Designing a minibinder against an anti-sigma factor antagonist

The target is an anti-sigma factor antagonist from Pseudonocardiaceae, possibly a single domain of it. Its site is mostly helical, with hydrophobic residues such as V79, L105 and M111 lying among the arginines R80, R101 and R110. A 69-residue minibinder meets this surface with two helices and the loop between them. All structures and binding outcomes here are predicted from computer models of the complex, not measured.

Target sequence: MSSHNDSSRPAESLTVTVRVREDGICVVTVAGAVDLLTGPRLQAAVREALLGSSAVSVVDLTDVSFFGSHGVQVLAEAVRVAHRLREPLRLVVDGNRPVIRPIQLTGLDRMLALYHSLDDAIAGTGRIPPGSA

Starting binder: DNEDEEEEYYEAWLYAIRKLIVGNGGAPKEFLRVFKEVIEKNVKEVASNKDLKKEKKDLLKQVKKLLKQ

The predicted pose of the binder on its target:
Amino acid sequence: MSSHNDSSRPAESLTVTVRVREDGICVVTVAGAVDLLTGPRLQAAVREALLGSSAVSVVDLTDVSFFGSHGVQVLAEAVRVAHRLREPLRLVVDGNRPVIRPIQLTGLDRMLALYHSLDDAIAGTGRIPPGSA
Amino acid sequence: DNEDEEEEYYEAWLYAIRKLIVGNGGAPKEFLRVFKEVIEKNVKEVASNKDLKKEKKDLLKQVKKLLKQ
């Protein structure tokens, strides 16, 4: 039973946590579905991370189960905010195809650095090459 | 195959780009150049949906206008 010690939220709800590391890197960990109802929470968390970071913000999307047009919209806004604040923003996607595919099809991977793992994103090494553009 | 799936993602892409262009503060010129390139690449590759093709062309026109300001 997945509801043994916490809220009995629907399976498609979004879980977002923001953690600031001792080196000043902010890590936003995301699980669940990014849609019209949940997208604003993710957008707010990314903004919080960008404002709280003294080095770089990392958004870990490895456990995202659904990432449709509203997920793309959240990332597009995150790109704009990060650029305005001059704060680097990195994404962990690993092999999460539901997240990777929309990002690559929209060209957002040319504006946001994608990584296979949190360790790589923190180190800033092993960026997944952007699509053909 | 998955042409319907790709078309769905292109629709999401158009929606996201329009939001960036008309959003508060607009898009930086660096991003507009990326958007122009990606739109130009895709306009000729989605021939089966005339409404989507027209929307892409209209968006491309708007991006080009913003780049010239």

Each design is built on the best design so far and compared with it. Substitutions are always in the binder, and the residues they contact belong to the target.

1. Y9->W changes a first-helix tyrosine that rests against R101, P102 and L105. In silico, it should leave affinity about the same. Tryptophan keeps P102 and L105 and trades R101 for V72, so either aromatic ring seems to serve. Y9 stays.

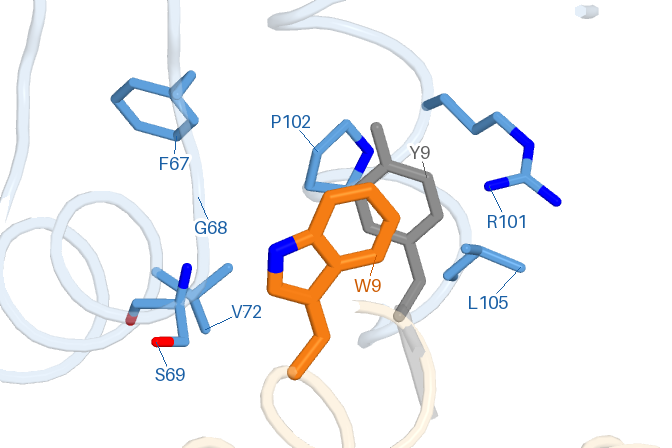
Y9->W near V72, R101, P102 and L105, with the old side chain gray, the new one orange and target residues blue, as in all close-ups. In every panel, a dashed line is a polar contact in that particular model; the text follows the consensus of the predictions, so the two can differ.

2. F35->D replaces a second-helix phenylalanine that lies against M111. The complex is predicted to form less readily, and the model finds no reliable placement for the binder. Aspartate probably removes a hydrophobic contact and puts a charge where it is costly to bury. F35 stays.

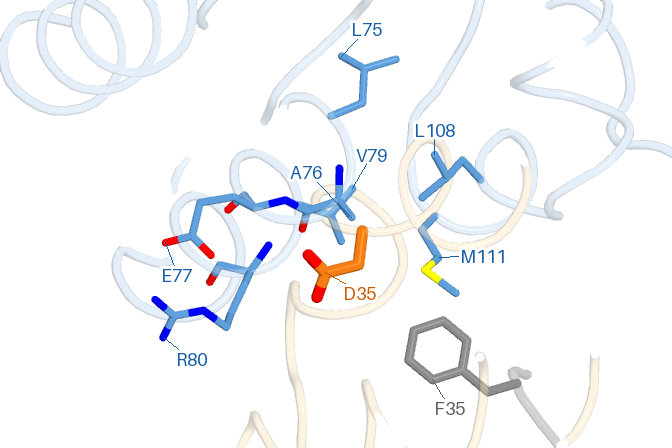
F35->D laid onto the earlier design's pose, near V79, L108 and M111.

3. K19->R + L20->V alters neighbors in the first helix: K19 has no steady partner, while L20 touches A76 and R80. The variant is expected to bind about as tightly as the best design so far. R19 grazes Q73, V20 reaches only A76, and the binder's N24 now leans on R80. These small gains and losses may cancel, and neither substitution is kept.

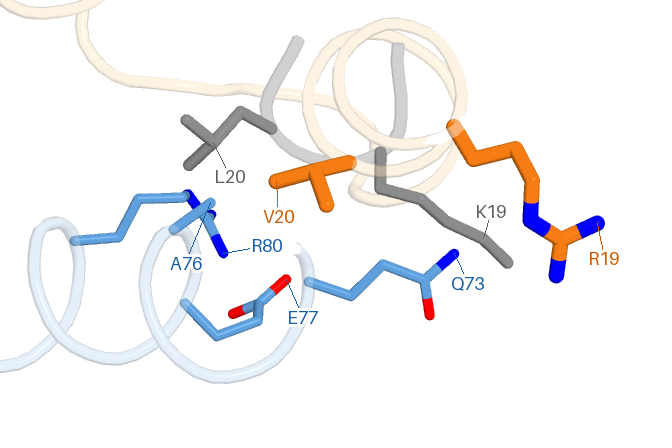
K19->R + L20->V beside Q73, A76, E77 and R80.

4. Y15->I removes a first-helix ring that sits against Q73. Modelled with the target, the variant is seemingly no different as a binder. Isoleucine makes no lasting contact, which suggests that the Q73 contact is worth little. Y15 stays.

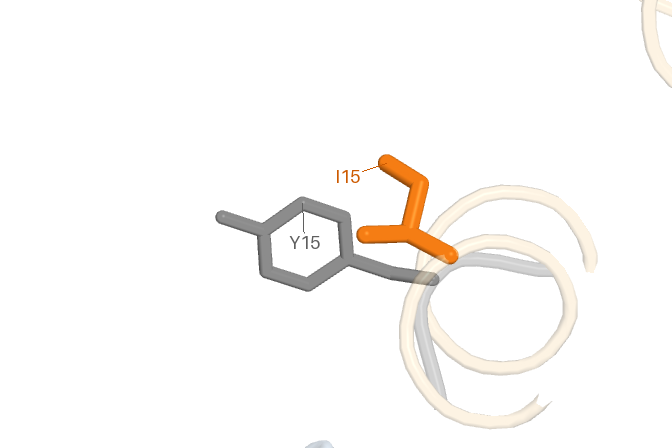
Y15->I with the old binder laid onto the new pose and no target residue close enough to draw.

5. N24->D + V34->I changes a loop residue with a backbone hydrogen bond to R80 and a second-helix valine touching R110 and M111. The pair makes for a better predicted binder and becomes the best design so far. D24 has no steady contact, while I34 keeps both of valine's partners. Isoleucine may fill that space more fully, and aspartate may suit the arginine-rich surroundings, but neither can be credited alone.

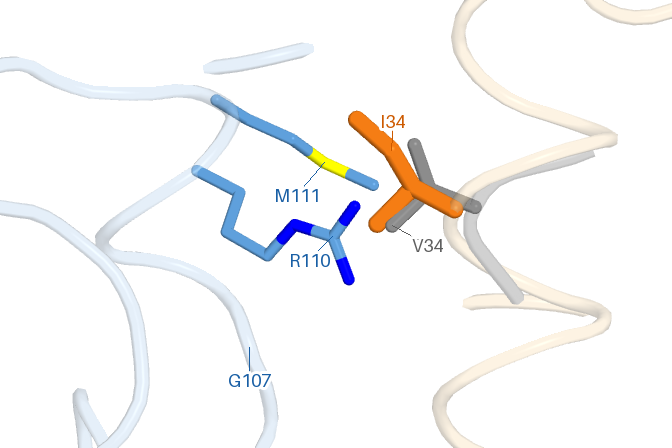
The V34->I substitution beside G107, R110 and M111.

6. P28->L replaces the loop proline that rests on H83. The prediction places it below the best design so far, with no dependable binding arrangement. Proline restricts the backbone and may hold the loop in a shape that leucine cannot maintain. P28 stays.

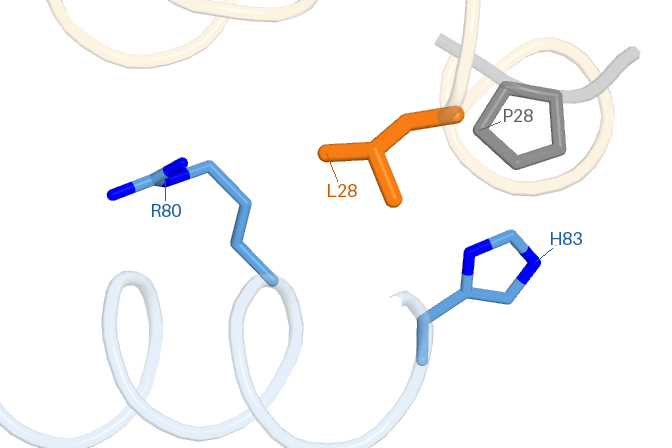
P28->L near R80 and H83.

7. A12->L + F31->K changes a first-helix alanine against S69 and a second-helix phenylalanine against V79 and H83. In silico, this should lower affinity sharply, and the binder's position becomes uncertain. Leucine could crowd a tight spot, or lysine could bring charge into a hydrophobic contact. The two effects cannot be separated, and both substitutions are dropped.

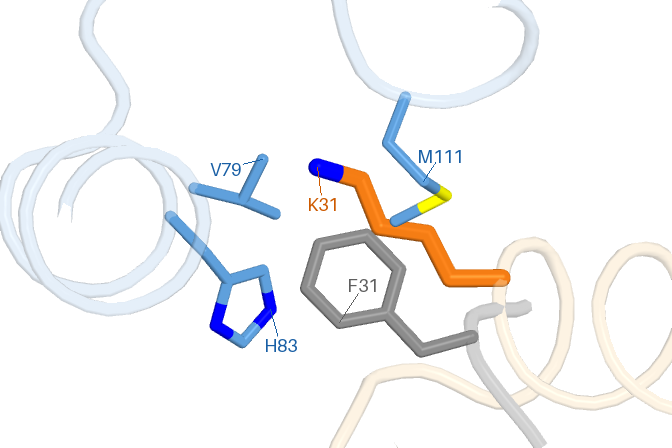
The F31->K substitution near V79, H83 and M111.

8. E6->D + F35->K shortens the first-helix glutamate that forms a salt bridge with R101 and replaces the ring on M111. The complex is predicted to form far less readily, with no convincing docked structure. Lysine is the likelier cause, since a charge at position 35 was already unfavorable in design 2, though D6 could contribute. Neither is kept.

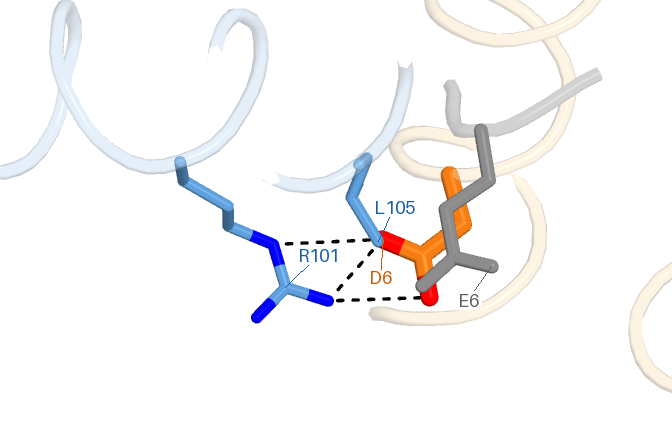
The E6->D substitution near R101 and L105.

9. P28->V puts a branched side chain in place of the proline on H83. The variant is expected to bind less tightly than the best design so far, and the model cannot settle on how it docks. Valine, like leucine, is hydrophobic, so what is missing is probably proline's ring and its hold on the backbone. P28 stays.

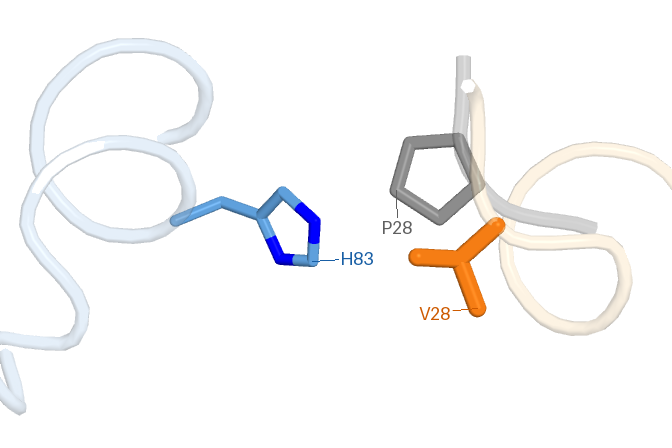
P28->V laid onto the earlier design's pose, beside H83.

10. E6->D + A12->G trims the R101 salt-bridge partner and the alanine on S69. In the modelled complex, the variant looks about as strong a binder. D6 preserves the bridge, G12 only brushes S69, and the binder's W13 picks up V72. The shorter acid seems sufficient, which points further toward lysine as the problem in design 8. Neither substitution is carried forward.

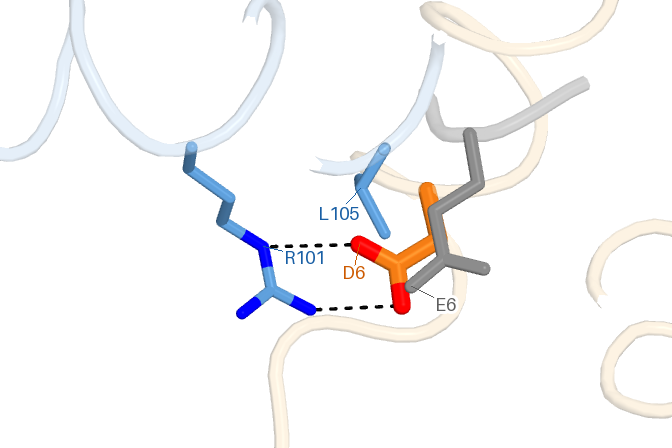
The E6->D substitution with R101 and L105.

11. Y10->L replaces a first-helix tyrosine that touches L105 in the best design so far. It makes for an essentially unchanged predicted binder. Leucine has no steady partner, and the binder's V38 loses T106, so both contacts appear dispensable. Y10 stays.

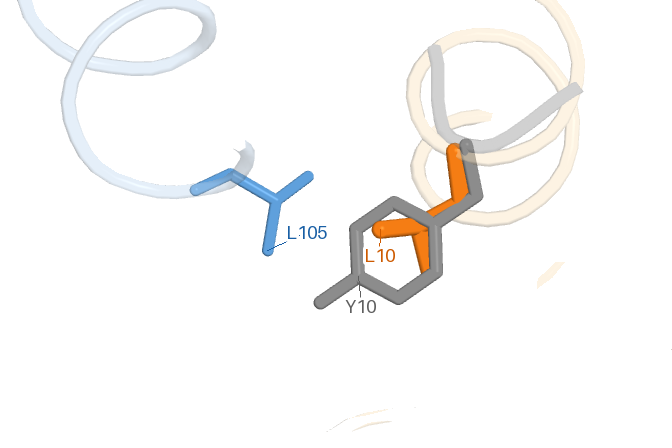
Y10->L beside L105.

12. L20->W enlarges the first-helix leucine that now touches R80. The prediction puts it far above the best design so far, which it replaces. Tryptophan spans V79, R80 and H83. Elsewhere on the binder, Y9 and W13 gain V72, and A16 gains A76. The broad indole ring probably covers surface that leucine and valine cannot reach, and its flat face suits arginine and histidine. It may also seat the whole helix more closely.

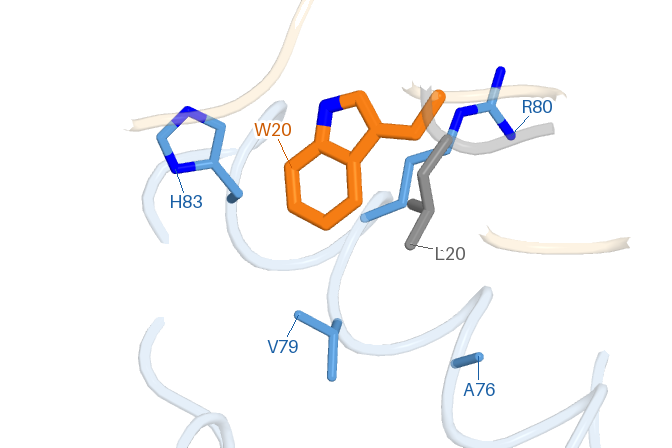
L20->W among A76, V79, R80 and H83.

13. E8->D shortens a first-helix glutamate that only skims S69. In silico, it should lower affinity. Aspartate skims S69 too, but a salt bridge between the binder's K19 and the target's E77 disappears. The local contacts do not explain the drop, although aspartate's weaker preference for helices might play a part. E8 stays.

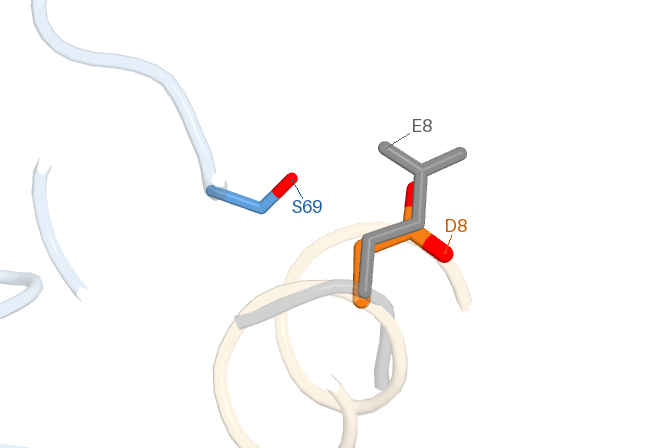
E8->D beside S69.

14. W20->D swaps the ring across V79, R80 and H83 for a small acid. The complex is predicted to form far less readily, and no trustworthy arrangement emerges. Although aspartate could in principle pair with R80, this position seems to need nonpolar surface much more than a complementary charge. W20 stays.

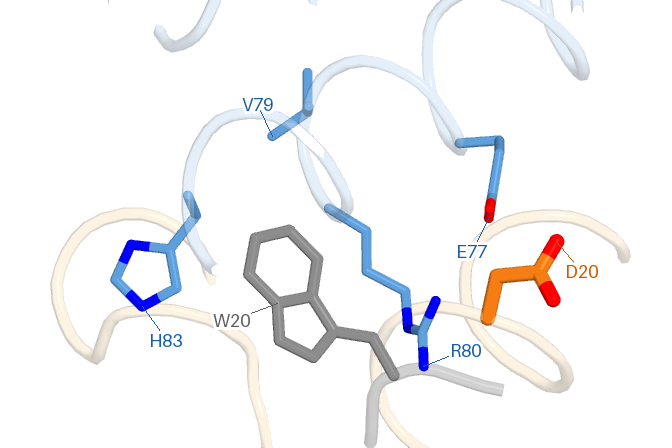
W20->D near E77, V79, R80 and H83.

15. F31->V + E37->K changes two second-helix residues, the ring now against V79 and M111 and the glutamate bridged to R110. The variant is expected to bind far less tightly than the best design so far, and its placement is unresolved. Valine may leave a gap, and lysine may repel R110. Either could account for the loss, and both are discarded.

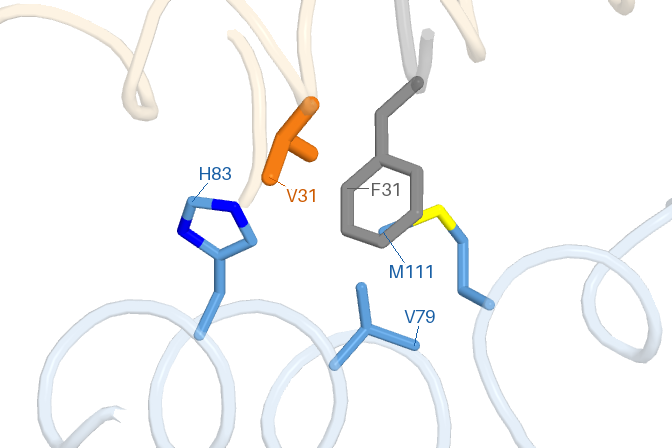
The F31->V substitution near V79, H83 and M111.

16. F35->R puts arginine in place of the phenylalanine on M111. Modelled with the target, the variant is seemingly a much weaker binder, without a well-defined position. Together with the aspartate and lysine variants, this suggests that the spot rejects charge of either sign. F35 stays.

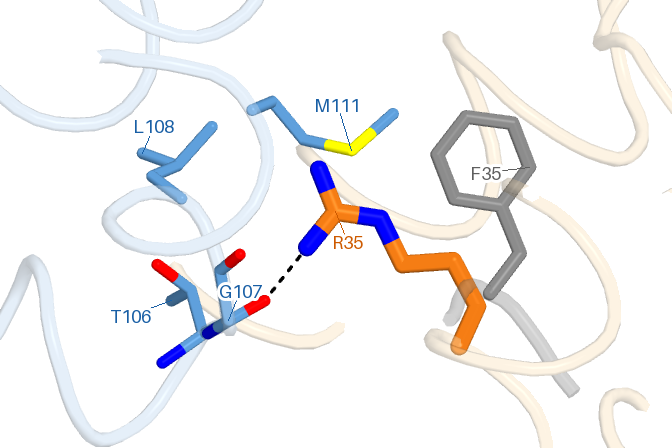
F35->R near T106, G107, L108 and M111.

17. W13->Y changes a first-helix tryptophan that touches V72, T106 and L108 and hydrogen bonds to the T106 backbone. It makes for about the same binder in the prediction. Tyrosine keeps the hydrogen bond and the contacts with T106 and L108, and adds M111, while the binder's A12 takes up V72. The rings appear interchangeable, and W13 stays.

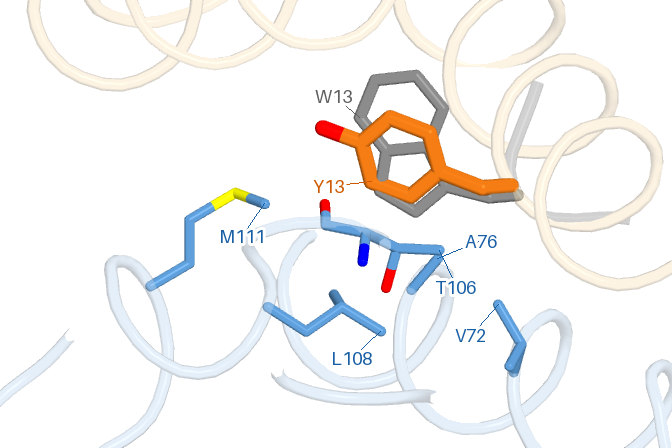
W13->Y among V72, A76, T106, L108 and M111.

18. W13->I replaces the same tryptophan with a side chain that cannot hydrogen bond to T106. The prediction places it far above the best design so far, and it is carried forward. Isoleucine still touches V72, T106 and L108. The binder's A12 gains V72, F31 gains H83 and V38 gains G107, while Y10, A16 and K19 lose their contacts with L105, A76 and E77. A compact aliphatic group probably fits this hollow better than either ring, letting the helices resettle.

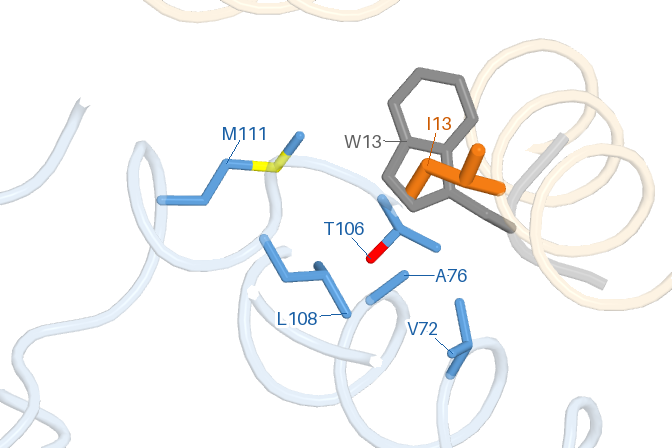
W13->I among V72, A76, T106, L108 and M111.

19. E5->D + I13->L changes a first-helix glutamate at the fringe of R101 and the isoleucine against V72, T106 and L108. In silico, affinity should be roughly unaltered. D5 has no steady contact, and L13 keeps T106 and L108 but loses V72. The binder's Y10 regains L105, V38 meets R110, and N42 hydrogen bonds to the L105 backbone. Position 13 seems to accept either aliphatic isomer. Neither substitution is kept.

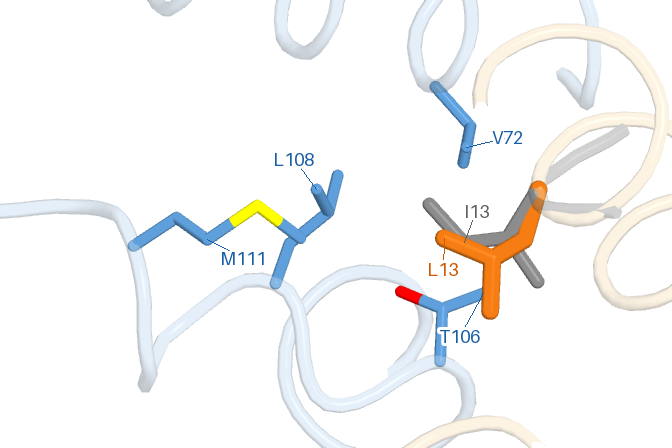
The I13->L substitution near V72, T106, L108 and M111.

The best design overall is design 18, which carries W13->I + L20->W + N24->D + V34->I. It is predicted to bind far better than the starting binder, and its interface is modelled with confidence.

Final binder: DNEDEEEEYYEAILYAIRKWIVGDGGAPKEFLRIFKEVIEKNVKEVASNKDLKKEKKDLLKQVKKLLKQ

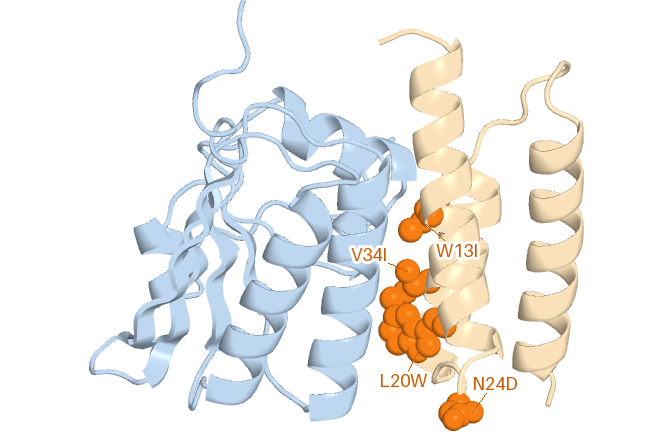
The final complex, with the target pale blue, the binder pale orange and side chains that differ from the start as orange spheres.

For this target, the predictions favor a hydrophobic center with carefully sized side chains. The clearest gains come from a broad tryptophan at binder position 20, against V79 and R80, and a medium aliphatic residue at 13, against V72, T106 and L108. Phenylalanine at 35 covers M111, and proline at 28 holds the loop beside H83. F31, against V79, H83 and M111, and I34, against R110 and M111, complete the center, though both were changed only in pairs.

Around the edge, the models support an acid at 6 facing R101, an aromatic at 9 near P102 and a small residue at 12 by S69. E37, bridged to R110, and D24, which makes a backbone hydrogen bond to R84 in the final model, are sensible to keep, although their separate value is unknown. Positions 10 and 15 appear tolerant.

The predictions argue against charge at 35, aspartate at 20 or 8, and leucine or valine at 28. They also counsel caution over shrinking or charging F31, enlarging A12 or reversing the charge of E37. At 13, they prefer a compact hydrophobic side chain to an aromatic ring, even at the cost of a hydrogen bond.